User: The target is an RWP-RK domain-containing protein from the NPAAA clade, possibly a single domain of it, and the binder is a nanobody.

Target sequence: MLSRKTVSEYFYMPISQAARELNVGLTHLKKRCRELGIQRWPHRKLMSLQTLIKNIQEQGEGYENDEKIRAAIEVLEREKRMVEEMPDLQLGDNTRRLRQACFKANYKKRKLMGMHEVHETTISP

Starting nanobody: DVQLQASGGGSVQAGGSLRLSCVASQNISIFPLMGWYRQVPGSQRERVALIGRDSINYAGSVEGRFTISRDNAKNSIYLQMNNLKPEDSAVYYCRAFYFGSYWGQGTQVTVSS

Computed backbone of the complex, before any changes:
């Protein structure tokens, strides 16, 4: 019987891949997740968090000792661990704010490098 | 970003032993899952052993003969391969799962009759 801890080690891949690597049927793995109280497989949520961490690290190159940059990464790393323990957890407001800040910074960076702008975001805000 | 270096392959006679090592460029404690795969020419890579924080999973063909282990202080995982058979001859690859897969370069294991 697959334990909660064993299943959580496979959260960093799509559920179909997890089934293959665990050598179980996909239907069996889905049933086991329901028994464990996991309603939604969290791979995309974890991917979103990791992408945000990478964006912050990339924008913070040369500022690695900046306390705000380190604190932001620590918050996001903690949220990843919380998702591993509680896969149905909704991500917090700090994550959303950091995502918005990284999007704005990447947009400015592309504009400064002379790339053609994608103006889809100018319609929404 | 993640680089994996596998080593320890070689030639042995059936019944012999080899120990494979895989050293990561980063702290392996960040990977929830790492392991070993192997490939013979003309086939896809197959799972040999996976090690997580709290689990170990072996392919049926190697269970009882192979032992996977992890040493976080040395950023390494190992595969102790005992009672080797000619069927175990393959290129062995180290793999880490984080967001997608990171593969090491292979190390050849050749088991002669």
């Amino acid at each position: 019987m697959l334990s909660r801890k064993t299943v959580s080690e496979y959260f960093y891949m799509p559920i179909s891949q997890a089934a293959r690597e665990l050598n179980v049927g996909l239907t069996h793995l889905k049933k086991r997740c329901r028994e464990l109280g996991i309603q939604r497989w969290p791979h995309r949520k974890l991917m979103s968090l990791q992408t945000l961490i990478k964006n912050i690290q990339e924008q913070g190159e040369g500022y690695e000792n900046d306390e705000k940059i380190r604190a932001a990464i620590e918050v996001l790393e903690r949220e990843k661990r919380m998702v591993e323990e509680m896969p149905d957890l909704q991500l917090g407001d700090n994550t959303r704010r950091l995502r918005q800040a990284c999007f704005k910074a990447n947009y400015k960076k592309r504009k400064l490098m002379g790339m053609h702008e994608v103006h889809e975001t100018t319609i929404s805000p | 970003d993640v680089q994996l270096q596998a080593s320890g392959g070689g030639s042995v006679q059936a019944g012999g032993s080899l120990r494979l090592s895989c050293v990561a460029s980063q702290n392996i404690s960040i990977f929830p899952l790492m392991g070993w795969y192997r490939q013979v020419p003309g086939s896809q890579r197959e799972r040999v052993a996976l090690i997580g924080r709290d689990s170990i999973n072996y392919a049926g063909s190697v269970e009882g003969r192979f032992t996977i282990s992890r040493d976080n202080a040395k950023n390494s995982i190992y595969l102790q391969m005992n009672n080797l058979k000619p069927e175990d001859s393959a290129v062995y690859y180290c793999r880490a799962f984080y967001f997608g897969s990171y593969w090491g370069q292979g190390t050849q294991v050749t088991v002669s009759s």

What is the site like?

Advisor: It is mostly helical, with the target's acidic Glu9 and Glu21 near Tyr10, Tyr12 and Met13, and Leu46 and Met47 on another helix. Every structure and binding effect here is inferred by computation, not observed. Numbering runs sequentially along each chain, without an antibody scheme. Each candidate is compared with its parent, the best design so far.

User: What does Pro32Asp/Asp54Ala/Ser101Leu do to the nanobody?

Advisor: It ranks far worse, and no reliable pose emerges. In the parent, Pro32 rests against target Glu9 and Tyr12. Aspartate there might repel that glutamate, but the edits cannot be judged separately.

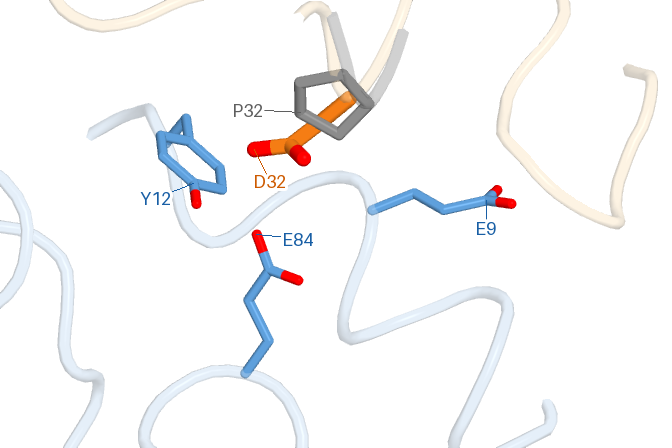
Pro32Asp overlaid on the parent's pose near target Glu9, Tyr12 and Glu84, with the old side chain gray, the new orange and target residues blue. Dashes in these pictures mark polar contacts in a single prediction; some don't hold up in repeat predictions, and the text doesn't count them.

User: And Leu33Phe/Gly52Arg/Asp54Glu?

Advisor: Predicted binding is essentially unchanged, so the parent stays. Phe33 reaches target Met13, Arg52 forms a salt bridge with target Glu9, and Glu54 forms one with target Lys5. Losses may offset these, including the hydrogen bond from framework Tyr37 to target Glu21.

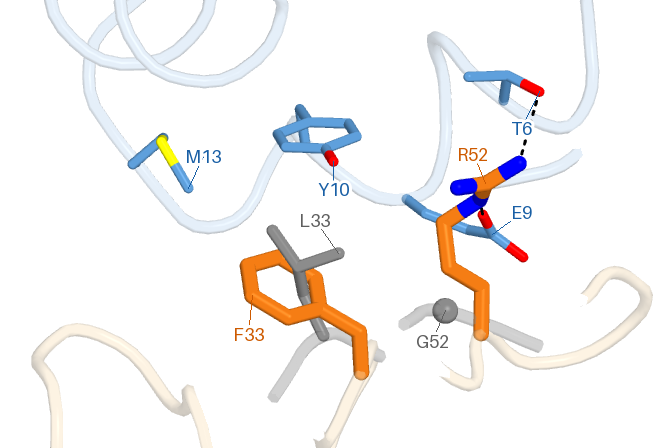
Leu33Phe and Gly52Arg with target Thr6, Glu9, Tyr10 and Met13.

User: What about Asp54Tyr alone?

Advisor: It is predicted to strengthen binding and becomes the parent. In CDR2, Asp54 holds a negative charge close to target Glu9. Tyrosine keeps the backbone hydrogen bond to Glu9 and lies against both it and target Lys5. Relieved repulsion and added packing probably both help.

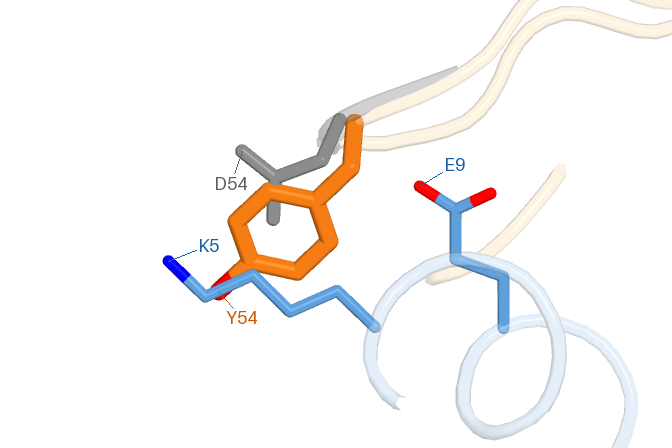
Asp54Tyr with target Lys5 and Glu9.

User: How does Leu50Asn/Phe97Met/Gly100Val fare?

Advisor: This candidate ranks better, and all its edits carry forward. Position 50 trades packing on target Tyr10 for a hydrogen bond to target Glu21. In CDR3, Met97 loses phenylalanine's contact with target Met13, and Val100 makes no lasting contact. The contacts do not clearly explain the gain.

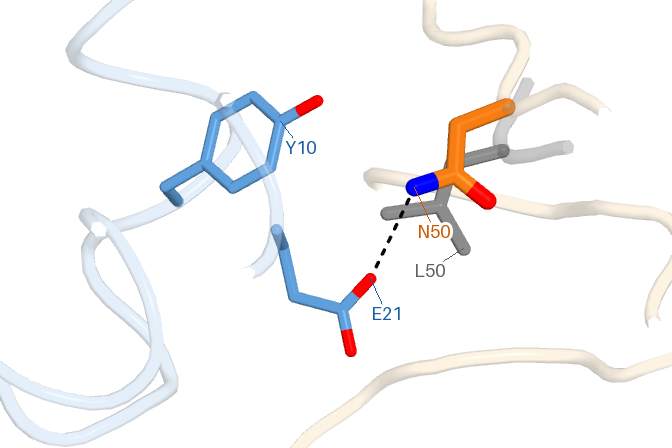
Leu50Asn with target Tyr10 and Glu21.

User: What happens with Leu33Asn/Tyr54Gly/Ser101Ala?

Advisor: Affinity is expected to fall, so it is dropped. Asn33 in CDR1 still meets target Tyr10 but no longer Glu9, while Gly54 keeps only its backbone bond. Position 101 stays clear of the target. Thinner packing around target Glu9 is a plausible cause.

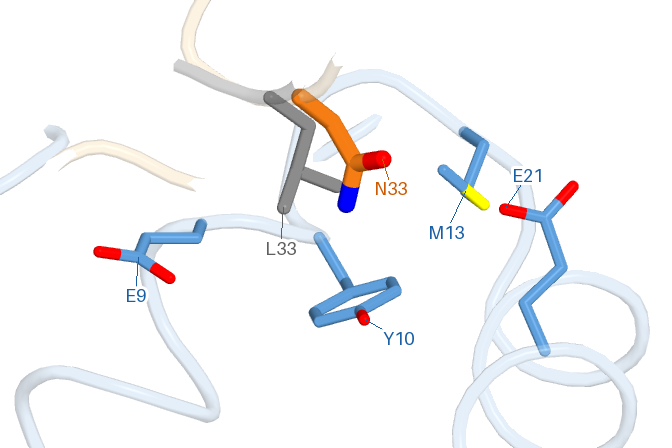
Leu33Asn with target Glu9, Tyr10, Met13 and Glu21.

User: And Asn50Leu/Asn57Leu/Arg95Lys?

Advisor: The combination is predicted to boost binding, making it the new parent. The asparagines give up hydrogen bonds to target Glu21 and Tyr10. Instead, Leu50 sits against those residues and Leu57 against target Leu22, while Lys95 preserves the salt bridge to Glu21. Burying more nonpolar surface may account for the gain.

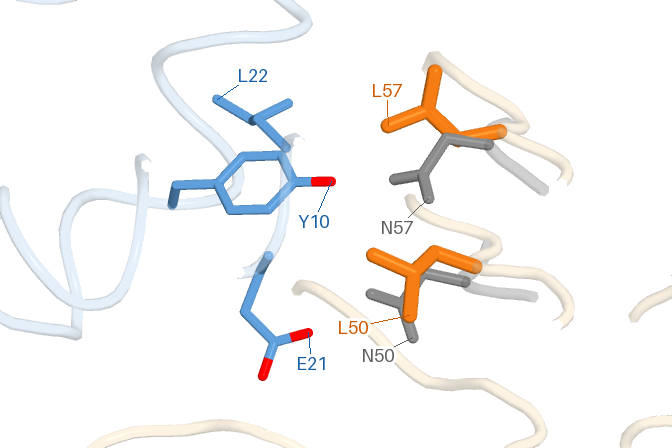
Asn57Leu and Asn50Leu with target Tyr10, Glu21 and Leu22.

User: What does Leu33Gln/Tyr54Lys/Lys95Arg do?

Advisor: It is expected to reduce affinity sharply. Gln33 bonds to the backbone of target Glu9, Lys54 pairs with target Glu85, and Arg95 keeps the salt bridge. However, positions 33 and 54 stop packing on Glu9, and the nanobody's Tyr37 loses its bond to target Glu21. The new polar contacts apparently cannot compensate.

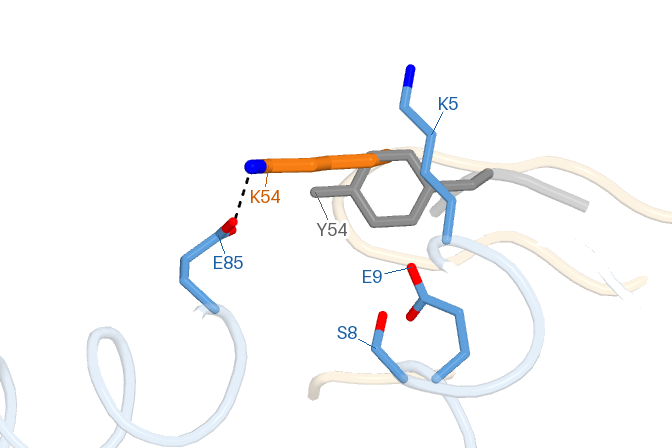
Tyr54Lys with target Lys5, Ser8, Glu9 and Glu85.

User: And Lys95Arg by itself?

Advisor: It ranks about level, and lysine stays. Either side chain pairs with target Glu21, so this edit alone is unlikely to explain the previous drop.

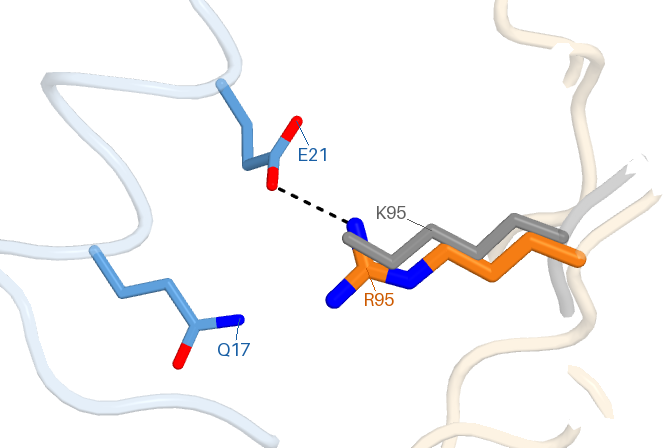
Lys95Arg with target Gln17 and Glu21.

User: How about Ser55Arg/Leu57Glu/Tyr98Arg?

Advisor: Binding is predicted to weaken greatly. Arg55 bonds to target Thr6 but loses serine's hydrogen bonds to target Glu9, and Glu57 leaves target Leu22. Where Tyr98 bonds to target Lys80, Arg98 brings a like charge close. Any of these could contribute.

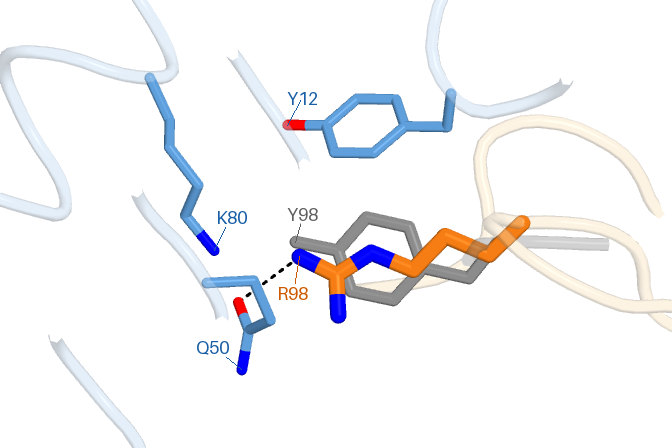
Tyr98Arg with target Tyr12, Gln50 and Lys80.

User: What about Phe99Ile?

Advisor: It ranks worse. Phe99 in CDR3 nestles among target Tyr12, Leu46, Met47 and Gln50. Isoleucine is also hydrophobic but misses Leu46, suggesting that the ring's reach matters.

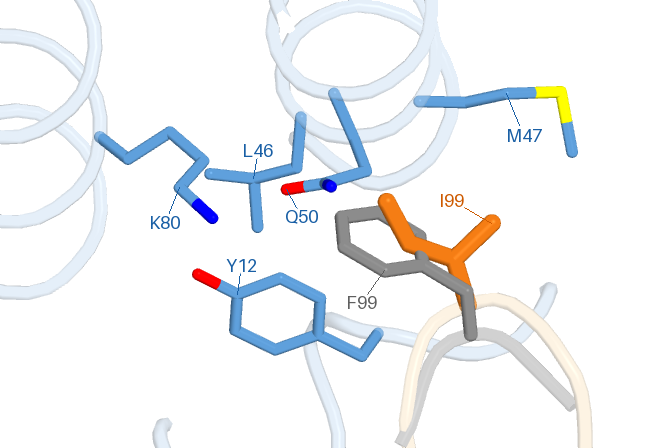
Phe99Ile with target Tyr12, Leu46, Met47, Gln50 and Lys80.

User: And Leu33Val/Ser55Asp/Phe99Tyr?

Advisor: These edits are predicted to diminish binding. Val33 keeps leucine's contacts, and Tyr99 keeps phenylalanine's while adding a bond to the backbone of target Leu46. Asp55 is a suspect, since it replaces serine's side-chain bond to target Glu9 with a nearby negative charge, but it is not isolated here.

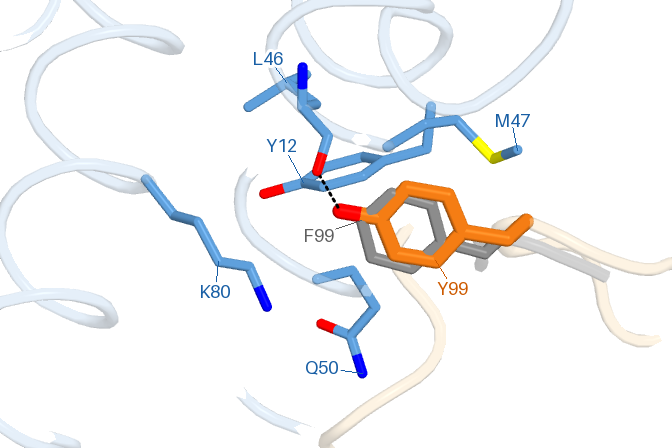
Phe99Tyr with target Tyr12, Leu46, Met47, Gln50 and Lys80.

User: What of Leu50Val/Tyr54Gly/Phe99Tyr?

Advisor: The candidate ranks worse. Val50 only grazes target Tyr10 and Glu21, and Gly54 gives up packing on target Lys5 and Glu9. Tyr99 again bonds to the target backbone, but its own effect remains unknown.

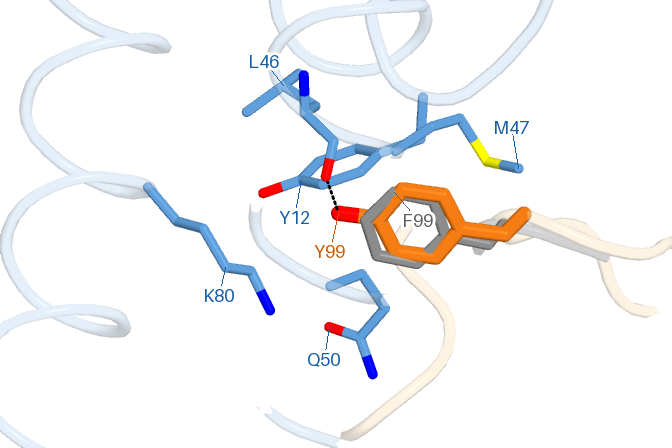
Phe99Tyr in this candidate, with target Tyr12, Leu46, Met47, Gln50 and Lys80.

User: How does Leu50Glu do?

Advisor: It is expected to reduce affinity. Glu50 makes no stable contact, and framework Tyr37 and Arg47 both lose their hydrogen bonds to target Glu21. Repulsion between the glutamates probably shifts this edge of the interface.

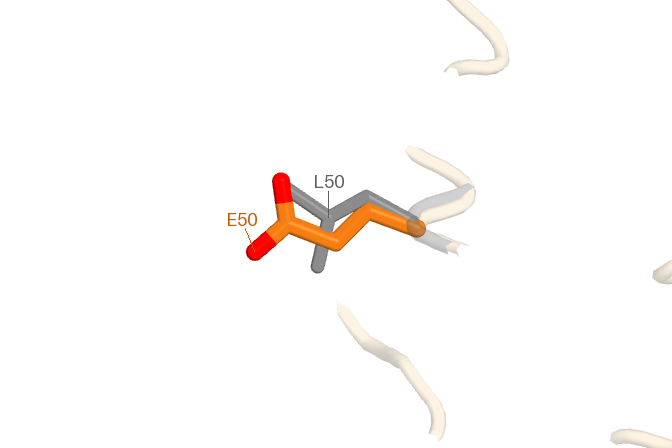
Leu50Glu with the old binder overlaid on the new pose, and no target residue near enough to draw.

User: And Leu33Phe/Leu50Asn/Gly52Tyr?

Advisor: It ranks far worse, with no trustworthy pose to inspect. Phe33 and Asn50 each appear earlier without such a collapse, which casts suspicion on Tyr52, close to target Glu9, or on the combination. Size alone seems insufficient, since an earlier candidate accommodates Arg52.

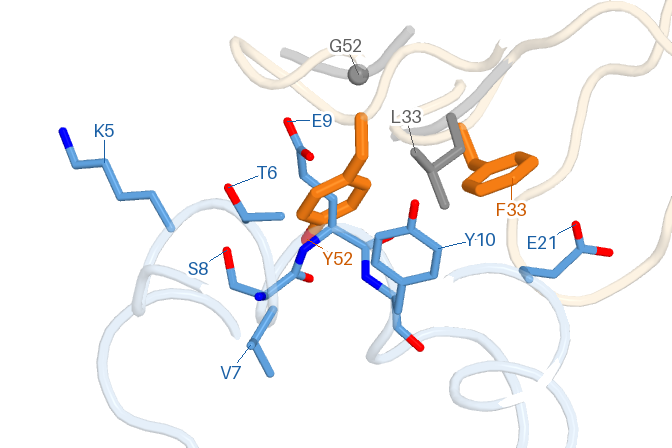
Leu33Phe and Gly52Tyr overlaid on the parent's pose near target Thr6, Glu9, Tyr10 and Glu21.

User: What does Leu50Pro do?

Advisor: Expected affinity hardly moves, and leucine stays. Proline only brushes target Tyr10 and Glu21, so close packing here seems dispensable. That fits the idea that glutamate's problem is its charge.

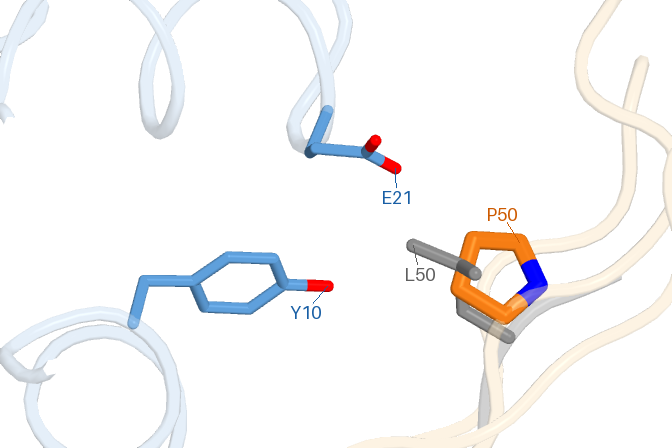
Leu50Pro with target Tyr10 and Glu21.

User: And Ser55Glu?

Advisor: It is predicted to weaken binding. Glu55 gains a hydrogen bond to target Thr6 but loses the side-chain bond to target Glu9, and the nanobody's Pro32, Leu50 and Leu57 each lose some packing. A small hydrogen-bond donor seems to suit this spot better than an acid.

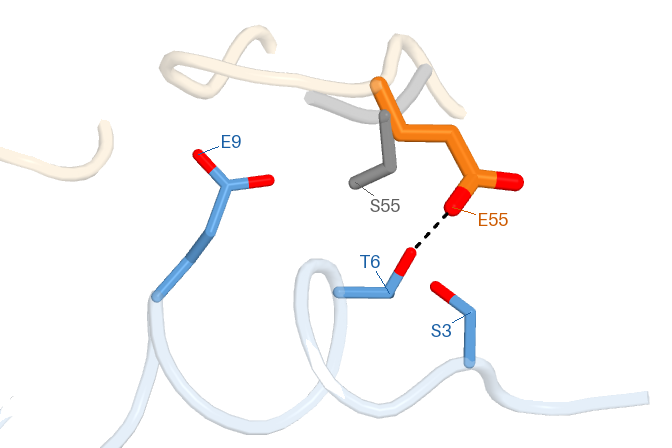
Ser55Glu with target Ser3, Thr6 and Glu9.

User: How about Leu33Ile?

Advisor: It ranks about the same, so the parent is kept. Both isomers lie against target Glu9 and Tyr10, and the exact branching appears unimportant.

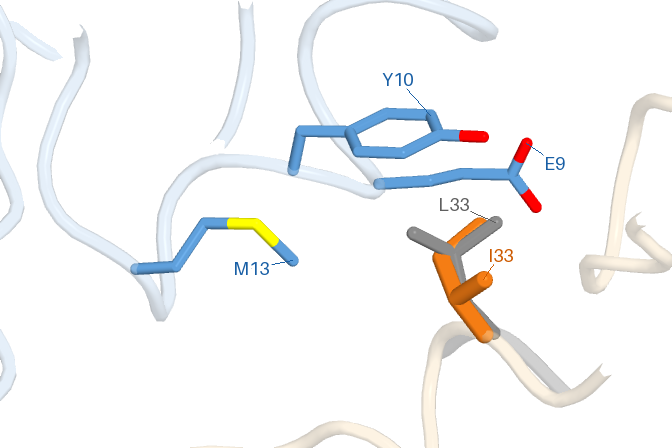
Leu33Ile with target Glu9, Tyr10 and Met13.

User: What happens with Leu50Tyr/Gly52His/Phe99Ala?

Advisor: Predicted binding diminishes drastically, and the pose becomes uncertain. Alanine cannot fill the space Phe99 occupies, and the new rings might crowd CDR2 near target Glu9 and Tyr10. Their separate effects are unresolved.

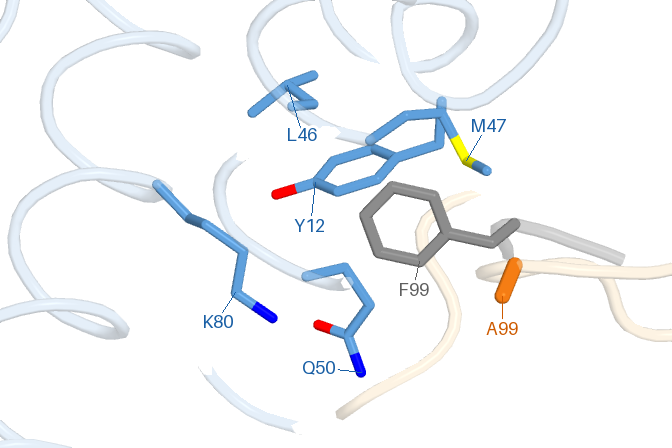
Phe99Ala overlaid on the parent's pose near target Tyr12, Leu46, Met47, Gln50 and Lys80.

User: And Leu33Pro/Tyr54Ser/Leu57His?

Advisor: This one ranks far worse. Ser54 adds a hydrogen bond to target Glu9 but gives up tyrosine's packing, and His57 moves from target Leu22 to Thr6. Pro33 retains its contacts, though it may strain CDR1. Lost packing could explain part of the drop.

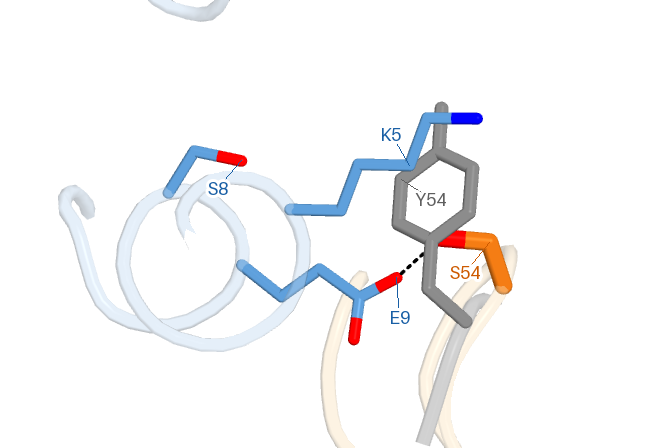
Tyr54Ser with target Lys5, Ser8 and Glu9.

User: Which design is best overall?

Advisor: The one carrying Asp54Tyr/Asn57Leu/Arg95Lys/Phe97Met/Gly100Val, with position 50 back at leucine. It ranks far better than the start, and its predicted interface is confident.

Final nanobody: DVQLQASGGGSVQAGGSLRLSCVASQNISIFPLMGWYRQVPGSQRERVALIGRYSILYAGSVEGRFTISRDNAKNSIYLQMNNLKPEDSAVYYCKAMYFVSYWGQGTQVTVSS

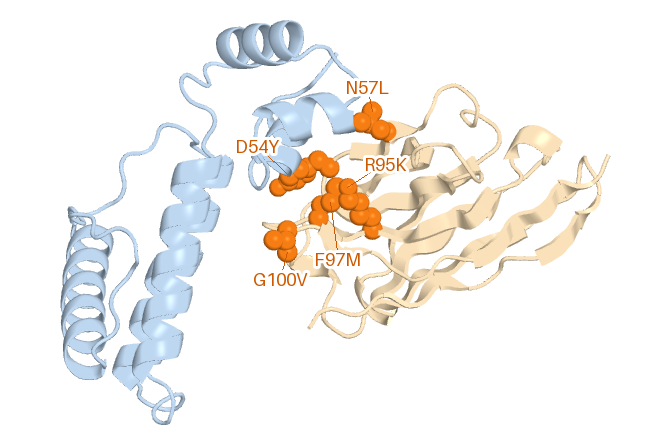
The final complex, with the target pale blue, the nanobody pale orange and the side chains that differ from the start as orange spheres.

User: So what does this target want from a binder?

Advisor: The predictions favor uncharged packing around target Glu9 and Tyr10: Pro32, leucine or isoleucine at 33, and tyrosine at 54, with Ser55 supplying hydrogen bonds. For target Glu21, they favor lysine or arginine at 95, supported by framework Tyr37 and Arg47. In CDR3, Phe99 covers the patch around target Leu46, and Tyr98 links target Tyr12 and Lys80. Leu57 on target Leu22 and Met97 on target Met13 also belong to the best design, though neither is tested alone.

They disfavor acids at 50 and 55, aspartate at 54, and replacing the ring at 99 with a smaller side chain. Rings at 52 and a positive charge at 98 look risky, on evidence from combined edits only. An extra hydrogen bond or salt bridge does not reliably improve the prediction, especially when packing is lost with it.